Target, the bacterial DUF7508 domain-containing protein: MALDQTWEFTALMVASAPGEPGVYALWEKGDLIYYGAALGGTMTIRSRLGDHFSGRDGACTVRATHYSWELSLDPKAREAALLDEYRAAHHRLPRCNAKAA

Starting antibody Fv, with VH and VL each numbered sequentially: VH: QVQLQQSGPELVKPGASVKISCKASGYDFLLSAMNWVKQRPGQGLEWIGRIILIFGTINYSEKFKGKATLTADKSSSTAYMHLSSLTSVDSAVYFCARNNMESSGDFVMDYWGQGTSVTVSS VL: DILLTQSPAILSVSPGERVSLSCRASQSVDDFLHWYQQRTNGSPRPLIKYASTLLSGIPSRFSGSGSGTDFTLNINSVESEDIADYFCQQAYEEPFTFGAGTKLELK

All structures and binding effects below are predicted by computation, and none has been measured.

## Mutant 1

VH serine 104 goes to threonine and VL tyrosine 92 to leucine. The serine, in CDR-H3, lies against target Phe9 and Phe53; the tyrosine, in CDR-L3, rests on target Ala59. Flagging this pair: predicted to bind more loosely than the starting design, which remains the template. No reliable pose emerges. An extra methyl may crowd the target's rings, or leucine may replace the tyrosine poorly.

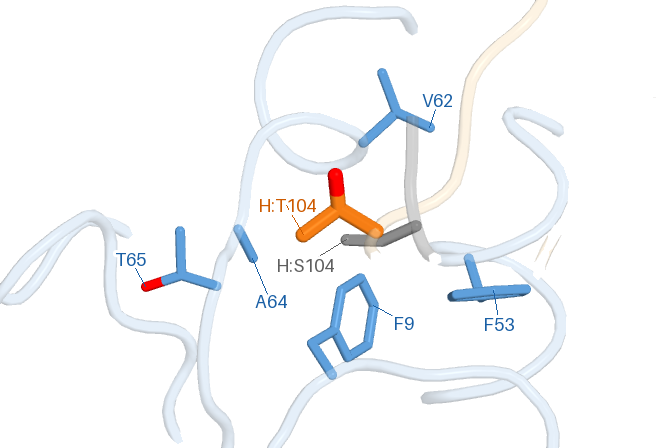
VH serine 104 to threonine near target Phe9, Phe53 and Val62, with the old side chain gray, the new one orange and target residues blue. The close-ups each come from a single predicted structure, whose polar contacts are dashed; the text counts only contacts that most of the models share.

## Mutant 2

VH leucine 31 goes to arginine and VL aspartate 30 to glutamate. The leucine touches target Leu12, and the aspartate forms a salt bridge with target Arg63. What this does to predicted binding is leave it about as is, so the template stays. VH Arg31 still meets Leu12, probably through its aliphatic stem. VL Glu30 pairs with both Arg63 and target Lys99. Each replacement seems to preserve its predecessor's role.

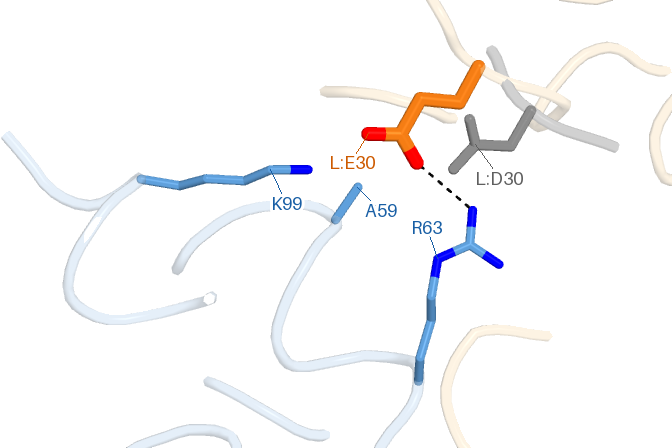
VL aspartate 30 to glutamate beside target Ala59, Arg63 and Lys99.

## Mutant 3

VH serine 104, against target Phe9 and Phe53, goes to aspartate, and VL glutamate 94, which grazes target Ser54, goes to arginine. The computed outcome is a large loss of binding, and both are dropped. The complex cannot be placed with confidence. A carboxylate may be costly to bury beside aromatic rings, and the charge reversal on VL may suit this arginine-bearing surface poorly.

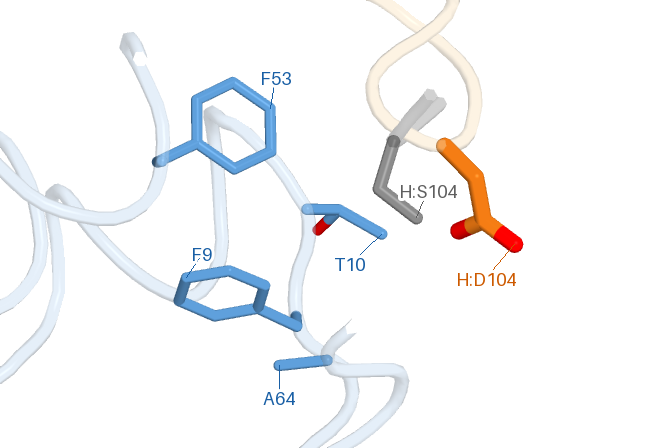
VH serine 104 to aspartate near target Phe9, Thr10 and Phe53.

## Mutant 4

VL phenylalanine 32, a CDR-L1 residue lying against target Arg63, goes to tyrosine. Introducing it decreases predicted affinity, and the phenylalanine stays. The tyrosine touches Arg63 and target Ala59, but VL Asp30 loses its salt bridge to Arg63. Further off, VH Phe55 leaves target Ala11 and VH Asn59 leaves target Arg56. Making room for the hydroxyl appears to shift the binder.

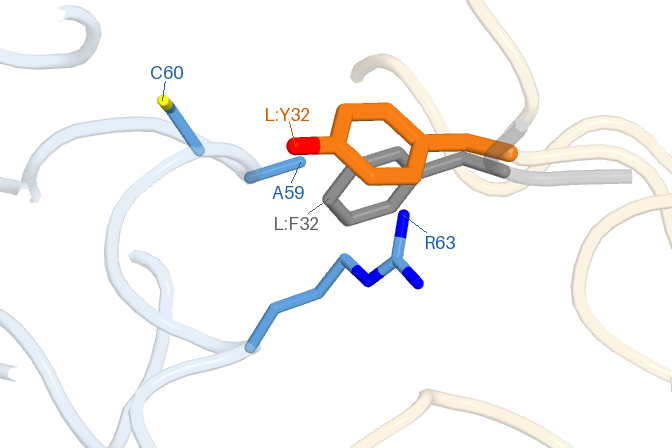
VL phenylalanine 32 to tyrosine by target Ala59, Cys60 and Arg63, with the old binder laid onto the new pose.

## Mutant 5

VH phenylalanine 107, which contacts target Val62 from CDR-H3, goes to tryptophan, and VL tyrosine 92, on target Ala59, goes to aspartate. Against the template, the pair is predicted to make a poorer binder and is not kept.

The tryptophan spreads across target Phe53, Ser54 and Val62. VL Asp92 makes a backbone hydrogen bond with Ala59 and a salt bridge with target Lys99. VL Asp30 switches from target Arg63 to Lys99, and VH Phe55 loses target Ala11. The new contacts look favorable and do not explain the result, though the bulky indole may strain the fit.

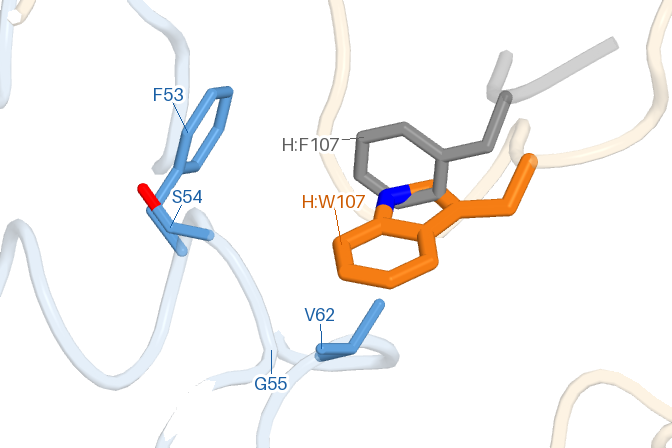
VH phenylalanine 107 to tryptophan among target Phe53, Ser54, Gly55 and Val62.

## Mutant 6

VH isoleucine 54 goes to phenylalanine and VH methionine 101 to alanine. The isoleucine, in CDR-H2, covers the helical target residues Ala11, Leu12 and Ala15; the methionine leans on target Phe53. Flagging these: predicted to be far looser than the template, which stands. The pose is uncertain. A rigid ring may fit the helix badly, while alanine probably falls short of Phe53. Either could be responsible.

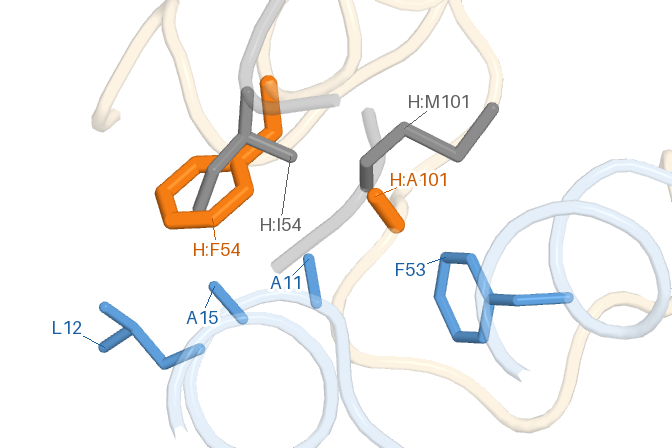
VH isoleucine 54 to phenylalanine and methionine 101 to alanine, with target Ala11, Leu12, Ala15 and Phe53.

## Mutant 7

VH isoleucine 52, against target Ser54, goes to tyrosine, and VH phenylalanine 107, against target Val62, goes to isoleucine. What these do to modelled binding is weaken it sharply, and neither is retained. There is no dependable structure to inspect. Tyrosine may be too large for its place, or isoleucine's branch near the backbone may disturb CDR-H3.

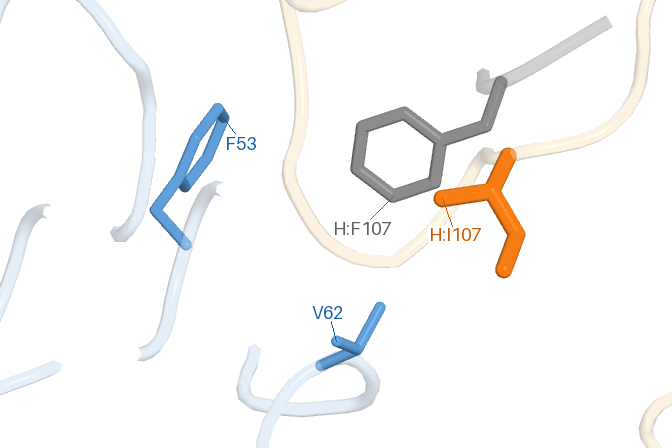
VH phenylalanine 107 to isoleucine near target Phe53 and Val62.

## Mutant 8

VH phenylalanine 55 goes to alanine. This CDR-H2 ring nestles among target Ala11, Val14, Ala15, Gly50 and Phe53. The predicted outcome is a large loss of binding, so the ring stays. Without it, no convincing pose forms. Because this is the only mutation, the ring itself is implicated: it likely anchors the binder in a hydrophobic hollow between helices that a methyl group cannot fill.

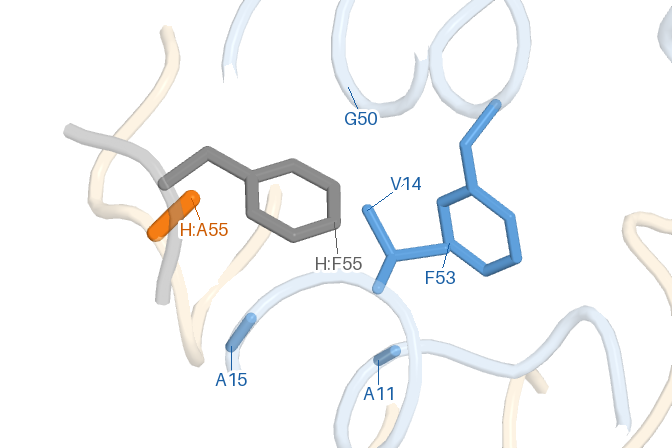
VH phenylalanine 55 to alanine among target Ala11, Val14, Ala15, Gly50 and Phe53.

## Mutant 9

VH serine 103, a CDR-H3 residue that only brushes target Phe53, goes to tyrosine. Introducing it increases predicted affinity, and this mutant becomes the template. The ring settles against Thr10 in a target loop. The neighboring VH Glu102 gains a backbone hydrogen bond with target Ala11, while VH Phe55 gives up its contact there. The larger side chain seems to reach unused surface and may help position CDR-H3.

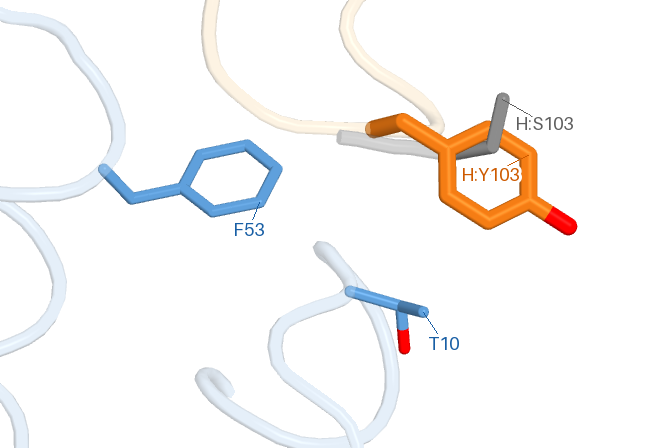
VH serine 103 to tyrosine beside target Thr10 and Phe53.

## Mutant 10

VH leucine 31, on target Leu12, goes to methionine, and VH serine 104 goes to phenylalanine. In the current template, the serine touches target Phe9 and Phe53 and hydrogen-bonds to the backbone of target Val62. Against that template, the pair is predicted to make a much poorer binder and is discarded. No trustworthy pose results. Since VH position 31 seemed to tolerate arginine, suspicion falls on crowding at 104. Every replacement of that serine has lost the pose, though always alongside another mutation.

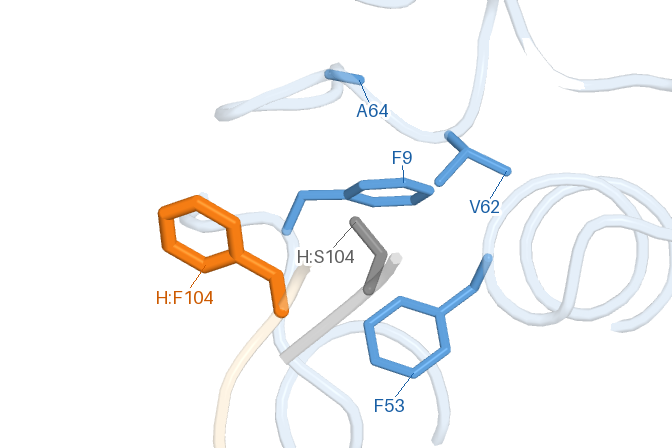
VH serine 104 to phenylalanine near target Phe9, Phe53 and Val62, with the mutant laid onto the earlier design's pose.

## Mutant 11

VH glycine 105 goes to serine and VH phenylalanine 107 to leucine. The glycine skims target Phe53 and Val62; the phenylalanine now lies on target Ser54, Gly55 and Val62. Flagging this pair: predicted to be tighter than the template, so both are carried forward.

VH Ser105 sits against Phe53 and hydrogen-bonds to its backbone, while VH Leu107 only grazes Ser54 and Val62. Some contacts lapse, including VH Glu102 with target Ala11 and VH Ser104 with target Phe9. The smaller leucine may let the serine approach closely, but their contributions cannot be separated.

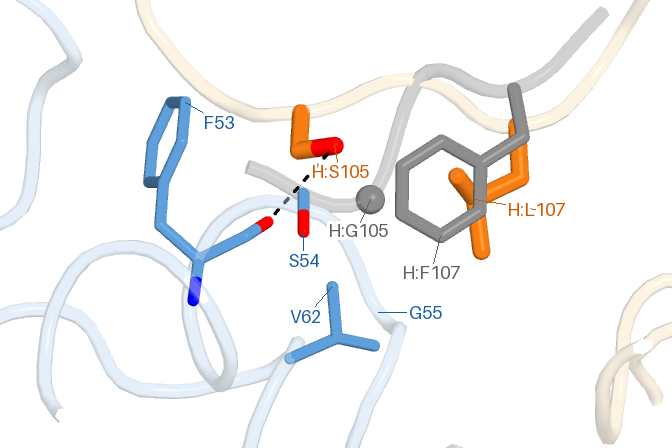
VH glycine 105 to serine and phenylalanine 107 to leucine, with target Phe53, Ser54, Gly55 and Val62.

## Mutant 12

VH isoleucine 58, in CDR-H2 and in marginal contact with target Arg56, goes to aspartate. What this does to computed binding is leave it essentially as is, and the template is unchanged. The aspartate also stays at the fringe of Arg56, although VL Glu94 gains a salt bridge to that arginine. VH position 58 is probably too peripheral for its charge to matter much.

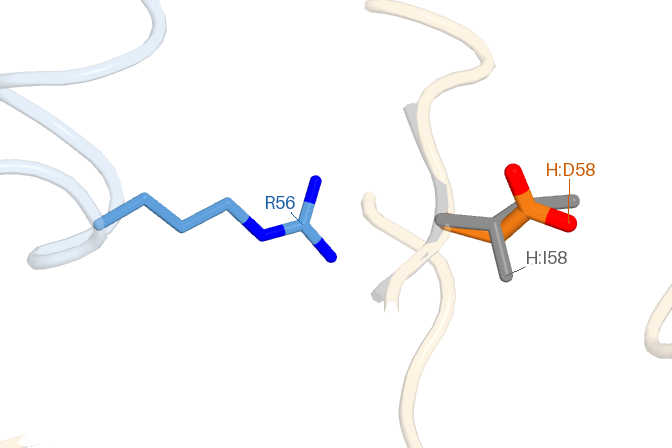
VH isoleucine 58 to aspartate near target Arg56.

## Mutant 13

VH serine 105, which touches target Phe53 and bonds to its backbone, goes to leucine. VL phenylalanine 96, with no consistent target contact, also goes to leucine. The modelled outcome is a large loss of binding, and both are rejected. The pose is unresolved. Leucine at VH 105 removes the hydroxyl and adds bulk in what looks like a tight space. The VL mutation could also contribute by loosening support beneath the loops.

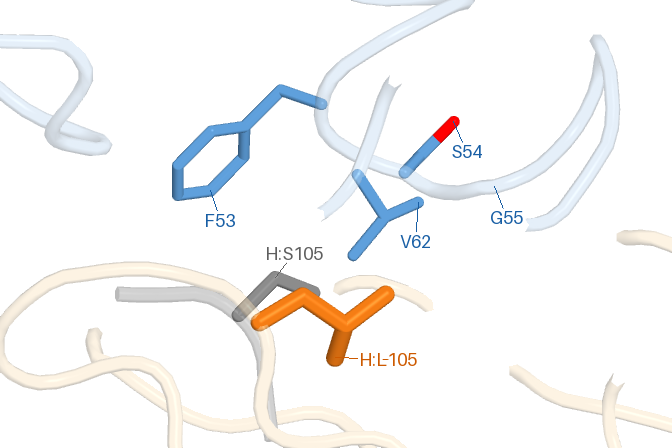
VH serine 105 to leucine among target Phe53, Ser54, Gly55 and Val62.

## Mutant 14

VH asparagine 59, now only skirting target Arg56, goes to glycine. VL tyrosine 92, which rests on target Ala59 and shares a backbone hydrogen bond with it, goes to aspartate. Introducing both increases predicted affinity, and they enter the template.

VL Asp92 keeps the backbone bond and adds a salt bridge to target Lys99. VH Gly59 remains peripheral, but may clear room for VL Glu94, which now lies against Arg56. VL Phe32 trades target Val62 for Cys60, and VH Leu107 reaches Ala59, while VH Ile54 loses target Ala15. The aspartate made the same bonds in mutant 5, so the different result probably reflects its partner mutation or the altered template.

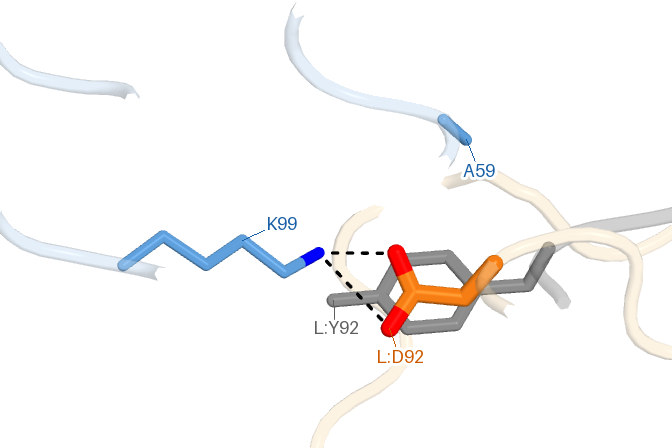
VL tyrosine 92 to aspartate beside target Ala59 and Lys99.

## Mutant 15

VH isoleucine 54, on target Ala11 and Leu12, goes to glutamate, and VL aspartate 30, now salt-bridged to target Lys99, goes to glutamine. Against the template, this is predicted to leave a far poorer binder, so neither is kept. VH Glu54 merely grazes target Ala15, and VL Gln30 keeps only a faint touch on target Cys60 and Lys99. The mutant probably pays twice, putting charge on a hydrophobic patch and removing it from an ion pair.

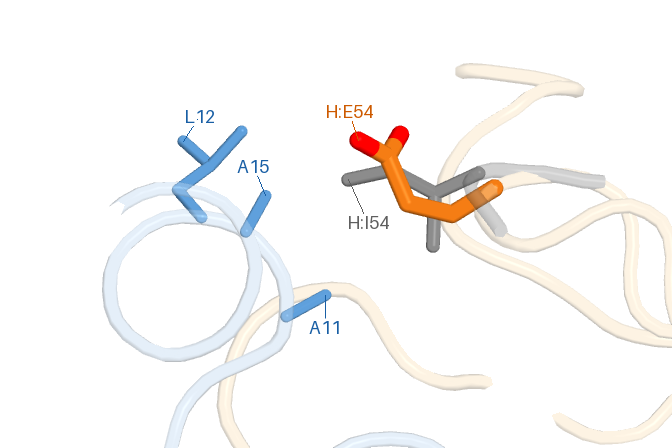
VH isoleucine 54 to glutamate near target Ala11, Leu12 and Ala15.

## Mutant 16

VH glycine 59, at the edge of target Arg56, goes to arginine. VL phenylalanine 32, on target Ala59, Cys60 and Arg63, goes to tyrosine. Flagging these: predicted to be much looser than the template, which stays. The tyrosine keeps the same partners, but VH Arg59 presses its positive charge against Arg56, and VL Glu94 loses its packing and salt bridge there. Repulsion is a likely cause, though the tyrosine was also unfavorable alone.

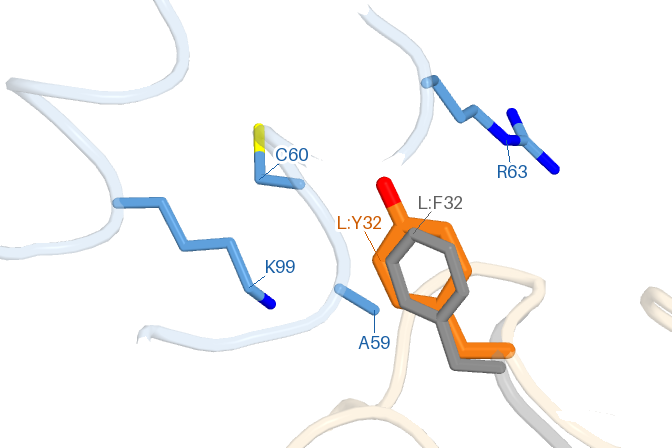
VL phenylalanine 32 to tyrosine by target Ala59, Cys60, Arg63 and Lys99.

## Mutant 17

VH serine 105, hydrogen-bonded to the backbone of target Phe53, goes to proline. What this does to predicted binding is weaken it greatly, and the serine stays. Proline touches Phe53 and target Val62, but the hydrogen bond is gone. With neither a hydroxyl nor a backbone NH, it cannot donate one, and its ring may also distort CDR-H3.

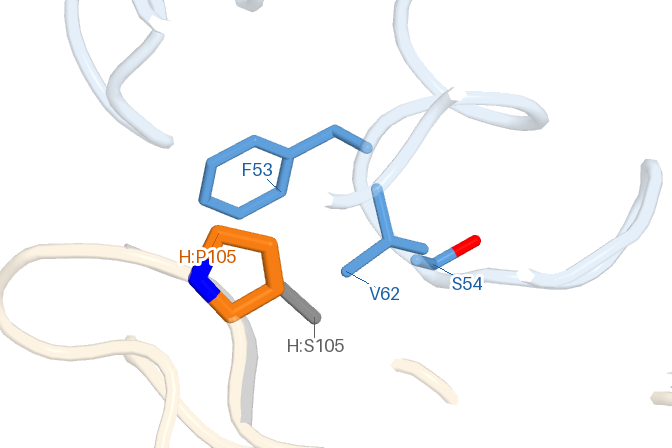
VH serine 105 to proline near target Phe53, Ser54 and Val62.

## The resulting design

The best design is mutant 14, predicted to bind far better than the start, with a confidently modelled interface. It carries VH asparagine 59 to glycine, serine 103 to tyrosine, glycine 105 to serine and phenylalanine 107 to leucine, plus VL tyrosine 92 to aspartate.

Its sequence: VH: QVQLQQSGPELVKPGASVKISCKASGYDFLLSAMNWVKQRPGQGLEWIGRIILIFGTIGYSEKFKGKATLTADKSSSTAYMHLSSLTSVDSAVYFCARNNMEYSSDLVMDYWGQGTSVTVSS VL: DILLTQSPAILSVSPGERVSLSCRASQSVDDFLHWYQQRTNGSPRPLIKYASTLLSGIPSRFSGSGSGTDFTLNINSVESEDIADYFCQQADEEPFTFGAGTKLELK

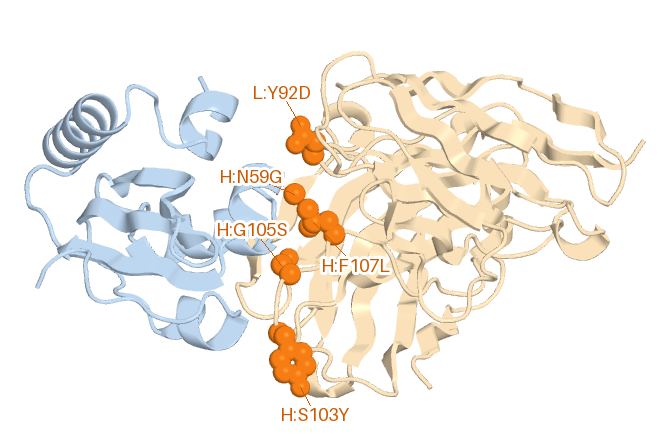
The whole final complex, with the target pale blue, the binder pale orange and side chains that differ from the start as orange spheres.

## What the predictions favor

On the target's hydrophobic helical surface, the predictions favor nonpolar side chains of matching shape. VH Phe55, set among target Val14, Ala15, Gly50 and Phe53, has the clearest support. VH Ile54 covers target Ala11 and Leu12, and VH Ile52 and Met101 lie on target Ser54, with Met101 also on Phe53.

In CDR-H3, they favor small hydroxyl-bearing residues at VH 104 and 105, especially a serine at 105 that can bond to the backbone of target Phe53. Leucine at VH 107 accompanies it well. Tyrosine at VH 103 helps in the predictions, although its contact with target Thr10 is not prominent in the final model.

Toward the target's basic residues, they favor acids on VL: Asp30 and Asp92 for Lys99, Asp31 for Arg63, and Glu94 for Arg56. Between them, VL Phe32 suits target Ala59, Cys60 and Arg63 better than tyrosine does.

The predictions argue against stripping the ring from VH 55 or putting proline at VH 105. On the weaker evidence of paired mutations, they also discourage bulk at VH 104 and 105, charge at VH 54 and 104, neutralizing VL Asp30, and positive charge near target Arg56.